The target is CysO-cysteine peptidase.

Target sequence: MLTIRADLVEAMVAHARADHPDEACGVLAGPEGSDRPERYIPMVNAERSPTFYRFDSGEQLKVWRAMEDADEAPVVIYHSHTGTEAYPSRTDIALASEPDAHYVLISTRDPDEHEIRSYRIADGVVTEEPVTIVEQY

Starting nanobody, numbered sequentially along the chain: QLQLVESGGGLVQAGGSMRLSCAASGTLDILTAGWHRQAPGKQRELVAKIFDNIPRYDDSVKGRFTISRDNTKNTVYLQMNSLKVEDTAVYYCAAITFNLIYRLYWGQGTQVTVSS

Predicted starting complex, target first:
Amino acid sequence: MLTIRADLVEAMVAHARADHPDEACGVLAGPEGSDRPERYIPMVNAERSPTFYRFDSGEQLKVWRAMEDADEAPVVIYHSHTGTEAYPSRTDIALASEPDAHYVLISTRDPDEHEIRSYRIADGVVTEEPVTIVEQY
Amino acid sequence: QLQLVESGGGLVQAGGSMRLSCAASGTLDILTAGWHRQAPGKQRELVAKIFDNIPRYDDSVKGRFTISRDNTKNTVYLQMNSLKVEDTAVYYCAAITFNLIYRLYWGQGTQVTVSS
Repeated sequence: MLTIRADLVEAMVAHARADHPDEACGVLAGPEGSDRPERYIPMVNAERSPTFYRFDSGEQLKVWRAMEDADEAPVVIYHSHTGTEAYPSRTDIALASEPDAHYVLISTRDPDEHEIRSYRIADGVVTEEPVTIVEQY
Repeated sequence: QLQLVESGGGLVQAGGSMRLSCAASGTLDILTAGWHRQAPGKQRELVAKIFDNIPRYDDSVKGRFTISRDNTKNTVYLQMNSLKVEDTAVYYCAAITFNLIYRLYWGQGTQVTVSS
């Protein structure tokens, strides 16, 4: 289960809408060992593409190092799909490297209705989990 | 689908009071509800919202406006007291739903005019 603050969901949705028709991506950081995302980190889609996303290698390195230095972990890794449902592609699954993270997909294929789903991805196995939105933890 | 219908707007003297209502119809559970306003030439701004019966207010209306929700009537209210000329705007009801689909709904708006 992913329990997530409403302000963080709003931030991810706003980013996904703003980047449409290109895929948006980013991270929600939280304290190491916590399952509660706390800090919104939007990132640049290095592909600038409606069908694929990739973190810029330099930005990714900086963000991951900053989280490590702050005793944080990537609790959520998110991206958007602009023409398809909120389910990870074969490429998304193959490139997933954070088995302890929540992989959140946001579909912007409908301009007004944004499917949001969360997955665990470990060893190529995708498991969907419920999402509960709260005002505060 | 969710439909939002505002009522209660109109003309009021400065220092007066007015109550806006937003009736929600449909089958979707509302996660949050609120009121926004848009004065001529300005951007739409949040006035008040309510989540799990916890209200939040813009600083400009704190202590003067009260948001409340009647779940039995599926209606959200904005009680506006000590009205000022700068409160003149079109007031919009808004609601967010989420059950796998995140969506923001707006009402059509109701004019509130505060005269000096």

All structures and binding changes here are predictions from a computational model, not measurements.

## Step 1: Ile101

Problem: What does I101L, in the binder's CDR3 loop, do to the starting design?

Solution: It ranks worse, so the start remains the current lead. Ile101 rests against target Glu113 and Glu115, whereas the leucine variant cannot be placed with confidence. The two side chains are the same size, which suggests that the position of the branch matters.

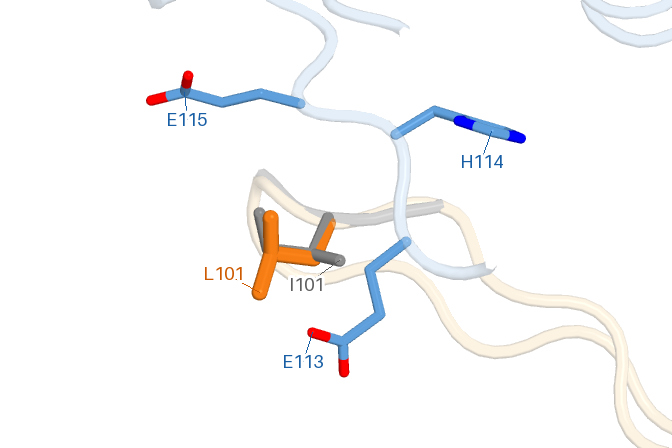
I101L, with the old side chain in gray, the new one in orange, and target Glu113, His114 and Glu115 in blue. The close-ups each come from a single predicted structure, whose polar contacts are dashed; the description keeps to bonds found in a majority of the models.

## Step 2: Leu31

Problem: How does L31G in CDR1 fare?

Solution: Predicted binding is weaker. Leu31 makes a hydrophobic contact with Ile133, on a target strand. Glycine has no side chain to offer there, and no reliable pose emerges.

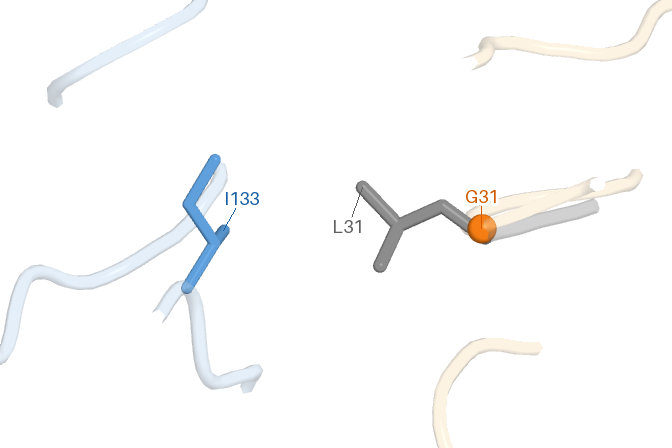
L31G beside target Ile133.

## Step 3: Phe51

Problem: What is the effect of F51K in CDR2?

Solution: It is predicted to be deleterious. Phe51 lies against target Val134 and Glu135. Lysine could in principle pair with that glutamate, but the model finds no convincing arrangement, perhaps because the valine needs a nonpolar partner.

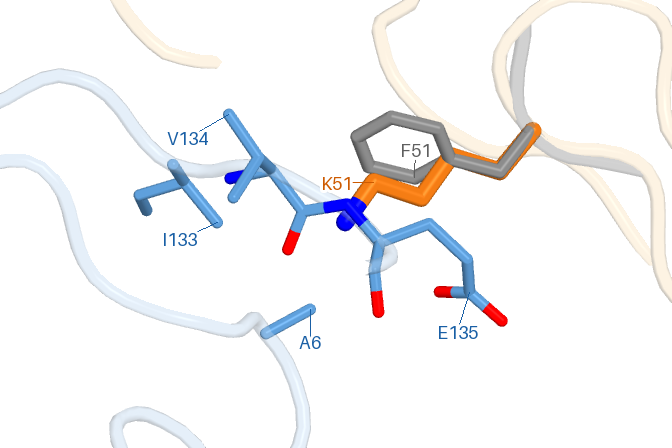
F51K overlaid on the earlier pose, near target Ala6, Ile133, Val134 and Glu135.

## Step 4: Leu100

Problem: Does L100E in CDR3 help or hurt?

Solution: It ranks better and becomes the current lead. Glu100 keeps leucine's backbone hydrogen bond to target Ile116 and adds packing and a salt bridge with target Arg117. That pairing may outweigh the nearby like charge of target Glu128 and the lost contact between binder Ile101 and target Glu115, though simply removing leucine could also help.

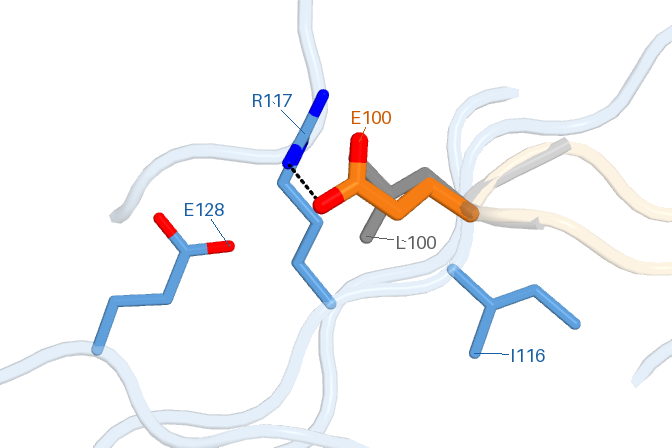
L100E with target Ile116, Arg117 and Glu128.

## Step 5: Phe51

Problem: What happens when F51Y adds a hydroxyl to this CDR2 ring?

Solution: The variant is predicted to bind far worse. In the current lead, Phe51 sits among target Ala6, Ile133, Val134 and Glu135. With tyrosine the pose becomes uncertain, suggesting that this largely nonpolar patch has little room for a longer, polar-tipped ring.

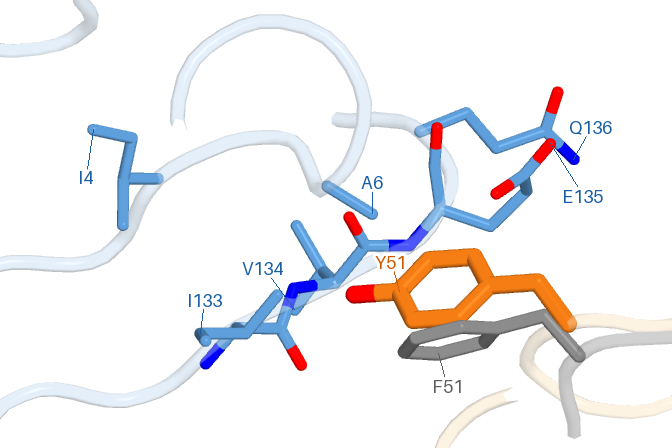
F51Y overlaid on the earlier pose, near target Ile4, Ala6 and Ile133 through Gln136.

## Step 6: Phe98

Problem: How does F98L in CDR3 compare with the current lead?

Solution: It is far inferior by the score. Phe98 spans three hydrophobic target residues, Ile116, Val131 and Ile133, and the variant has no dependable pose. Leucine is also hydrophobic, but probably cannot cover the same surface as the broad ring.

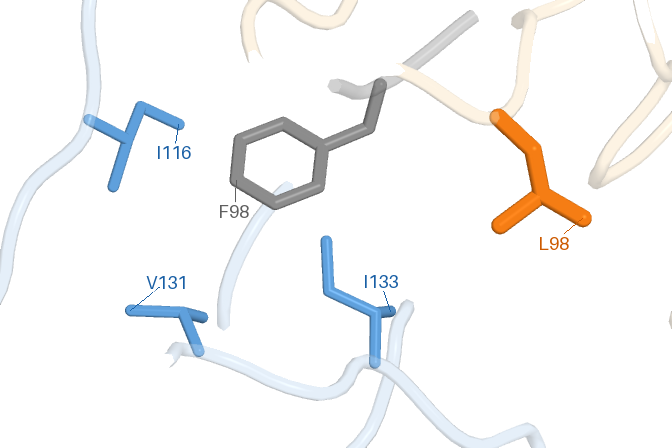
F98L overlaid on the earlier pose, with target Ile116, Val131 and Ile133.

## Step 7: Leu31

Problem: What does an aromatic side chain, L31Y, do in CDR1?

Solution: Predicted binding is far weaker. Leucine's contact with target Ile133 gives way to a complex the model cannot settle. Since glycine also ranks worse, the position seems to prefer a medium-sized hydrophobic residue.

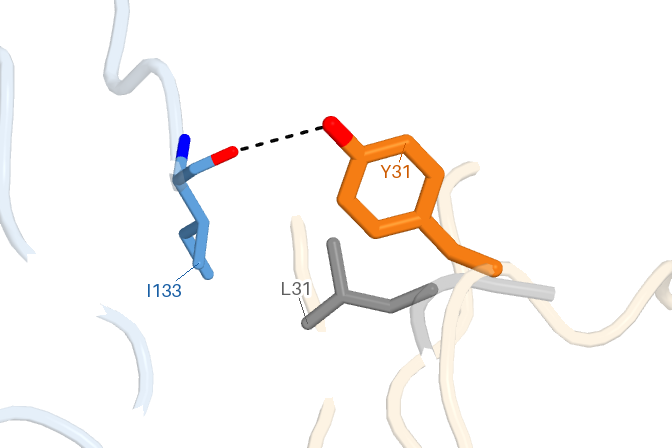
L31Y beside target Ile133.

## Step 8: Tyr102

Problem: Where does Y102L in CDR3 rank?

Solution: It ranks worse. Tyr102 packs against target Val9, Val13 and Ile116, and its backbone hydrogen-bonds to that of target His114. With leucine the binder shifts, moving that bond to target Ile116 and the side chain onto target Ile116 and Ile133.

Binder Ile101 and Leu104 pick up target Arg117 and Glu10, respectively. However, binder Phe98 loses its whole hydrophobic patch, and binder Arg44 approaches the like charge of target Arg17. The tyrosine probably helps hold the loop in register.

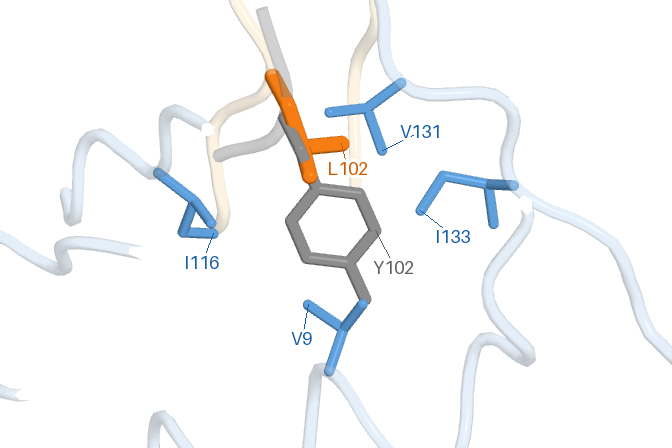
Y102L with the old binder overlaid on the new pose, near target Val9, Ile116, Val131 and Ile133.

## Step 9: Arg56

Problem: What follows from R56Y in CDR2?

Solution: The substitution is predicted to be strongly deleterious. Arg56 lies along target Glu135 and forms a salt bridge with it. The tyrosine variant cannot be positioned reliably, plausibly because it lacks the complementary charge.

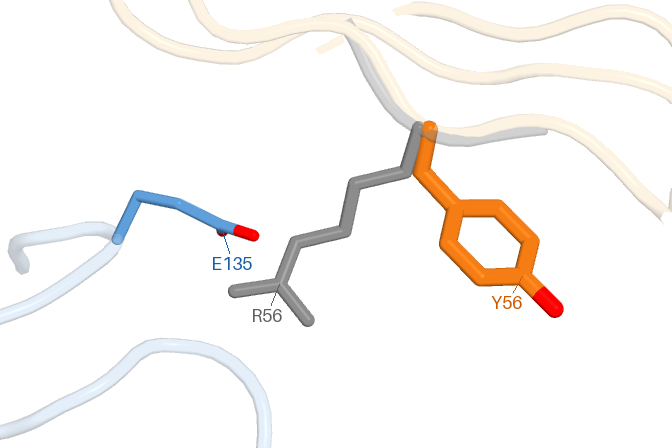
R56Y overlaid on the earlier pose, beside target Glu135.

## Step 10: Leu104

Problem: How does L104E in CDR3 affect predicted binding?

Solution: Predicted binding is stronger, and L104E joins L100E in the current lead. Leu104 has no consistent target contact, while Glu104 forms a salt bridge with target Arg17. Binder Lys49 also pairs with target Glu10, and binder Ile101 regains target Glu115, although binder Arg103 loses contact with target Asp112. The added charge pairs are a likely source of the gain.

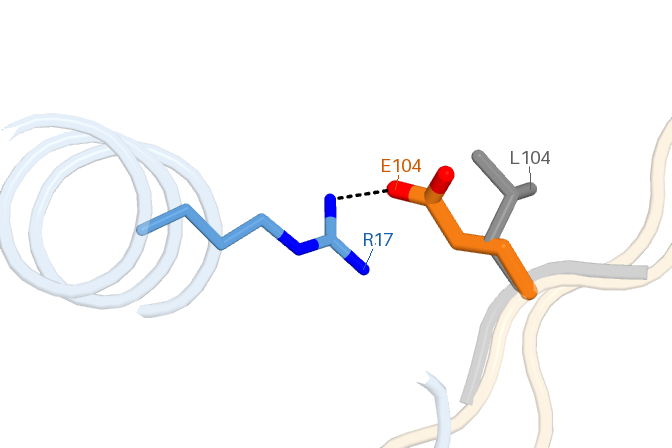
L104E beside target Arg17.

## Step 11: Phe51

Problem: What does F51L do in CDR2?

Solution: It is superior by the score, making F51L/L100E/L104E the current lead. Leucine keeps the ring's contacts with target Val134 and Glu135 but gives up Ala6 and Ile133. Next door, binder Asp52 gains a hydrogen bond to the backbone of target Glu135, so the smaller nonpolar side chain may let the loop sit more favorably.

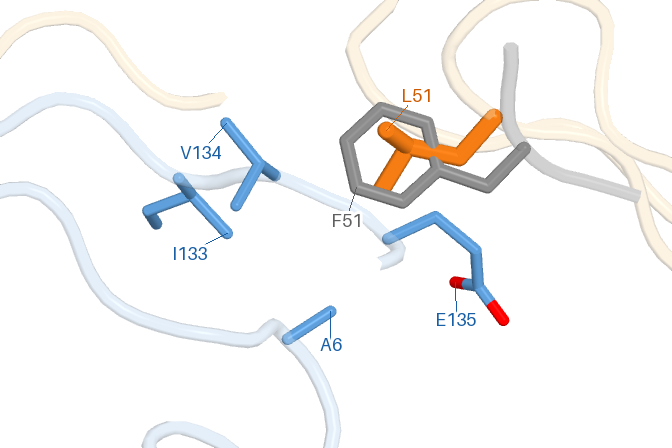
F51L with target Ala6, Ile133, Val134 and Glu135.

## Step 12: Ile54

Problem: How does I54S, further along CDR2, fare?

Solution: It ranks far worse. Ile54 leans on target Glu135 and Gln136, while serine reaches only Glu135. Even polar residues have carbon-rich stems to pack against, and serine is probably too small to cover them.

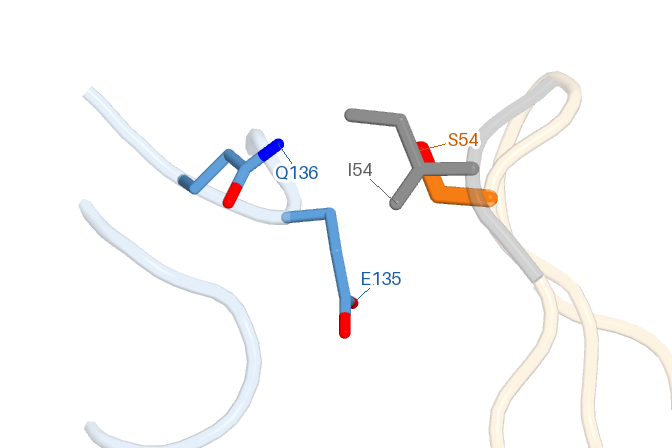
I54S with target Glu135 and Gln136.

## Step 13: Ile96

Problem: What is the effect of I96F in CDR3?

Solution: The variant is predicted to bind far worse. Ile96 only grazes target Glu10, and phenylalanine makes no lasting target contact, so direct contacts explain little. Elsewhere, binder Arg103 regains target Asp112, but binder Asp52 loses its hydrogen bond to target Glu135. The extra bulk may disturb the binder's loops.

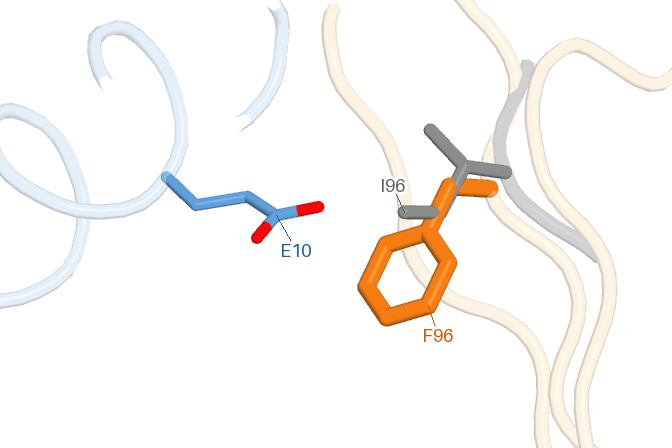
I96F near target Glu10.

## Step 14: Glu100

Problem: What happens when E100G removes this CDR3 side chain?

Solution: It is predicted to be beneficial and is carried forward. Glycine keeps the backbone hydrogen bond to target Ile116. It gives up the packing and salt bridge with target Arg117, but also escapes the like charge of target Glu128. Leucine, glutamate and glycine all make the backbone bond, so that may be the position's main job, which glycine does without side-chain costs.

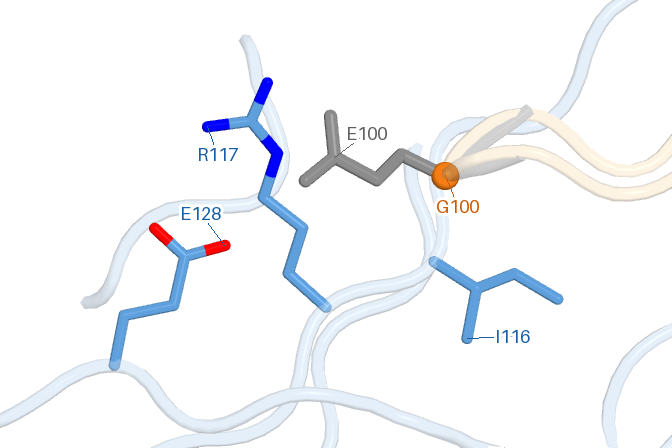
E100G with target Ile116, Arg117 and Glu128.

## Step 15: Leu51

Problem: With Gly100 in place, how does the CDR2 reversion L51F rank?

Solution: It ranks far worse. The ring recovers target Ala6 and Ile133 alongside Val134 and Glu135, but binder Asp52 loses its bond to the target Glu135 backbone. This mirrors step 11 and suggests that the hydrogen bond is worth more than the extra packing.

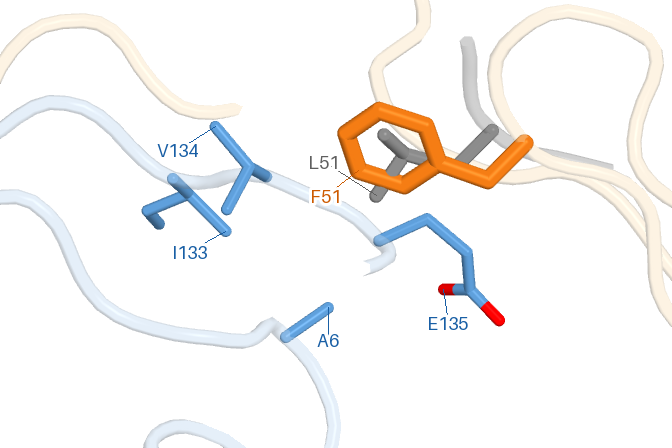
L51F with target Ala6, Ile133, Val134 and Glu135.

## Step 16: Phe98

Problem: Does F98R in CDR3 help or hurt?

Solution: Predicted binding is far weaker, and no trustworthy pose is found. Arginine would bring a charge to target Ile116, Val131 and Ile133, where phenylalanine offers a nonpolar face. Together with F98L, this points to a need for both size and hydrophobicity.

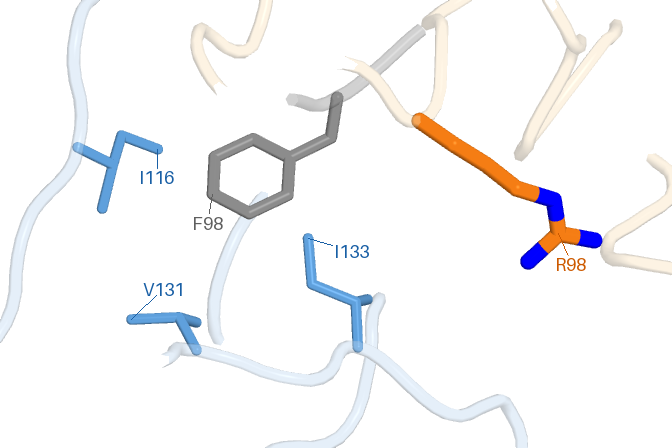
F98R overlaid on the earlier pose, with target Ile116, Val131 and Ile133.

## Step 17: Leu51

Problem: What does L51N, a polar substitution of similar size, do in CDR2?

Solution: It is far inferior by the score. Asn51 still touches target Glu135 and makes its own hydrogen bond to that residue's backbone, but binder Asp52's bond disappears, as does leucine's contact with target Val134. Swapping one hydrogen bond for another apparently does not repay the lost hydrophobic packing.

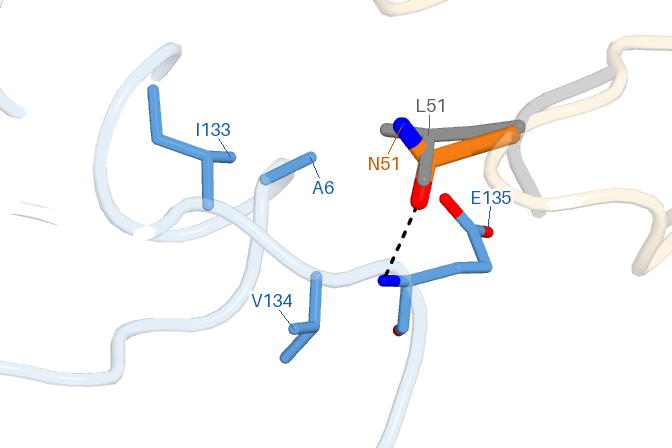
L51N with target Ala6, Ile133, Val134 and Glu135.

## What this target wants

The best design overall is the one from step 14. It carries F51L/L100G/L104E, ranks far better than the start and has a confidently predicted interface.

Final sequence: QLQLVESGGGLVQAGGSMRLSCAASGTLDILTAGWHRQAPGKQRELVAKILDNIPRYDDSVKGRFTISRDNTKNTVYLQMNSLKVEDTAVYYCAAITFNGIYREYWGQGTQVTVSS

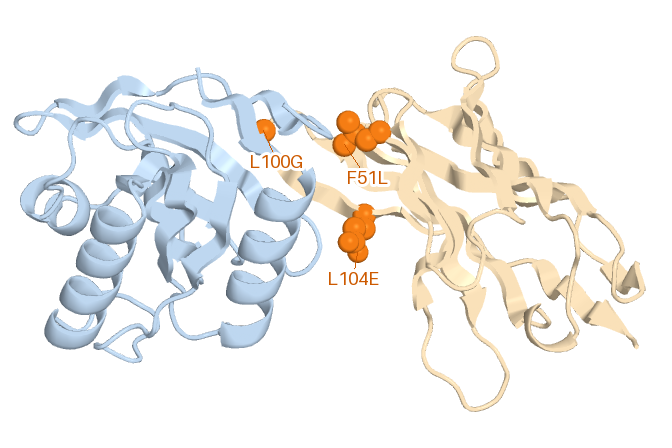
The final complex, with the target in pale blue, the binder in pale orange and the F51L/L100G/L104E positions as orange spheres.

In CDR3, the predictions favor two aromatic anchors: Phe98 on target Ile116, Val131 and Ile133, and Tyr102 on target Val9, Val13 and Ile116. Backbone hydrogen bonds join binder positions 100 and 102 to target Ile116 and His114. Glycine is the best residue tried at 100, and isoleucine is preferred to leucine at 101.

Along target Ile133 to Gln136, they favor medium-sized aliphatic side chains at binder Leu31, Leu51 and Ile54, with binder Asp52 able to reach the target backbone. Around these contacts, binder Lys49, Arg56 and Arg103 pair with target Glu10, Glu135 and Glu113, respectively. Glutamate is favored over leucine at binder position 104, although its salt bridge to target Arg17 is not among the final design's contacts.

The predictions argue against replacing the aromatic anchors, removing the charge at binder position 56, trimming 31 or 54 to a very small residue, placing rings at 31, 51 or 96, or making 51 polar.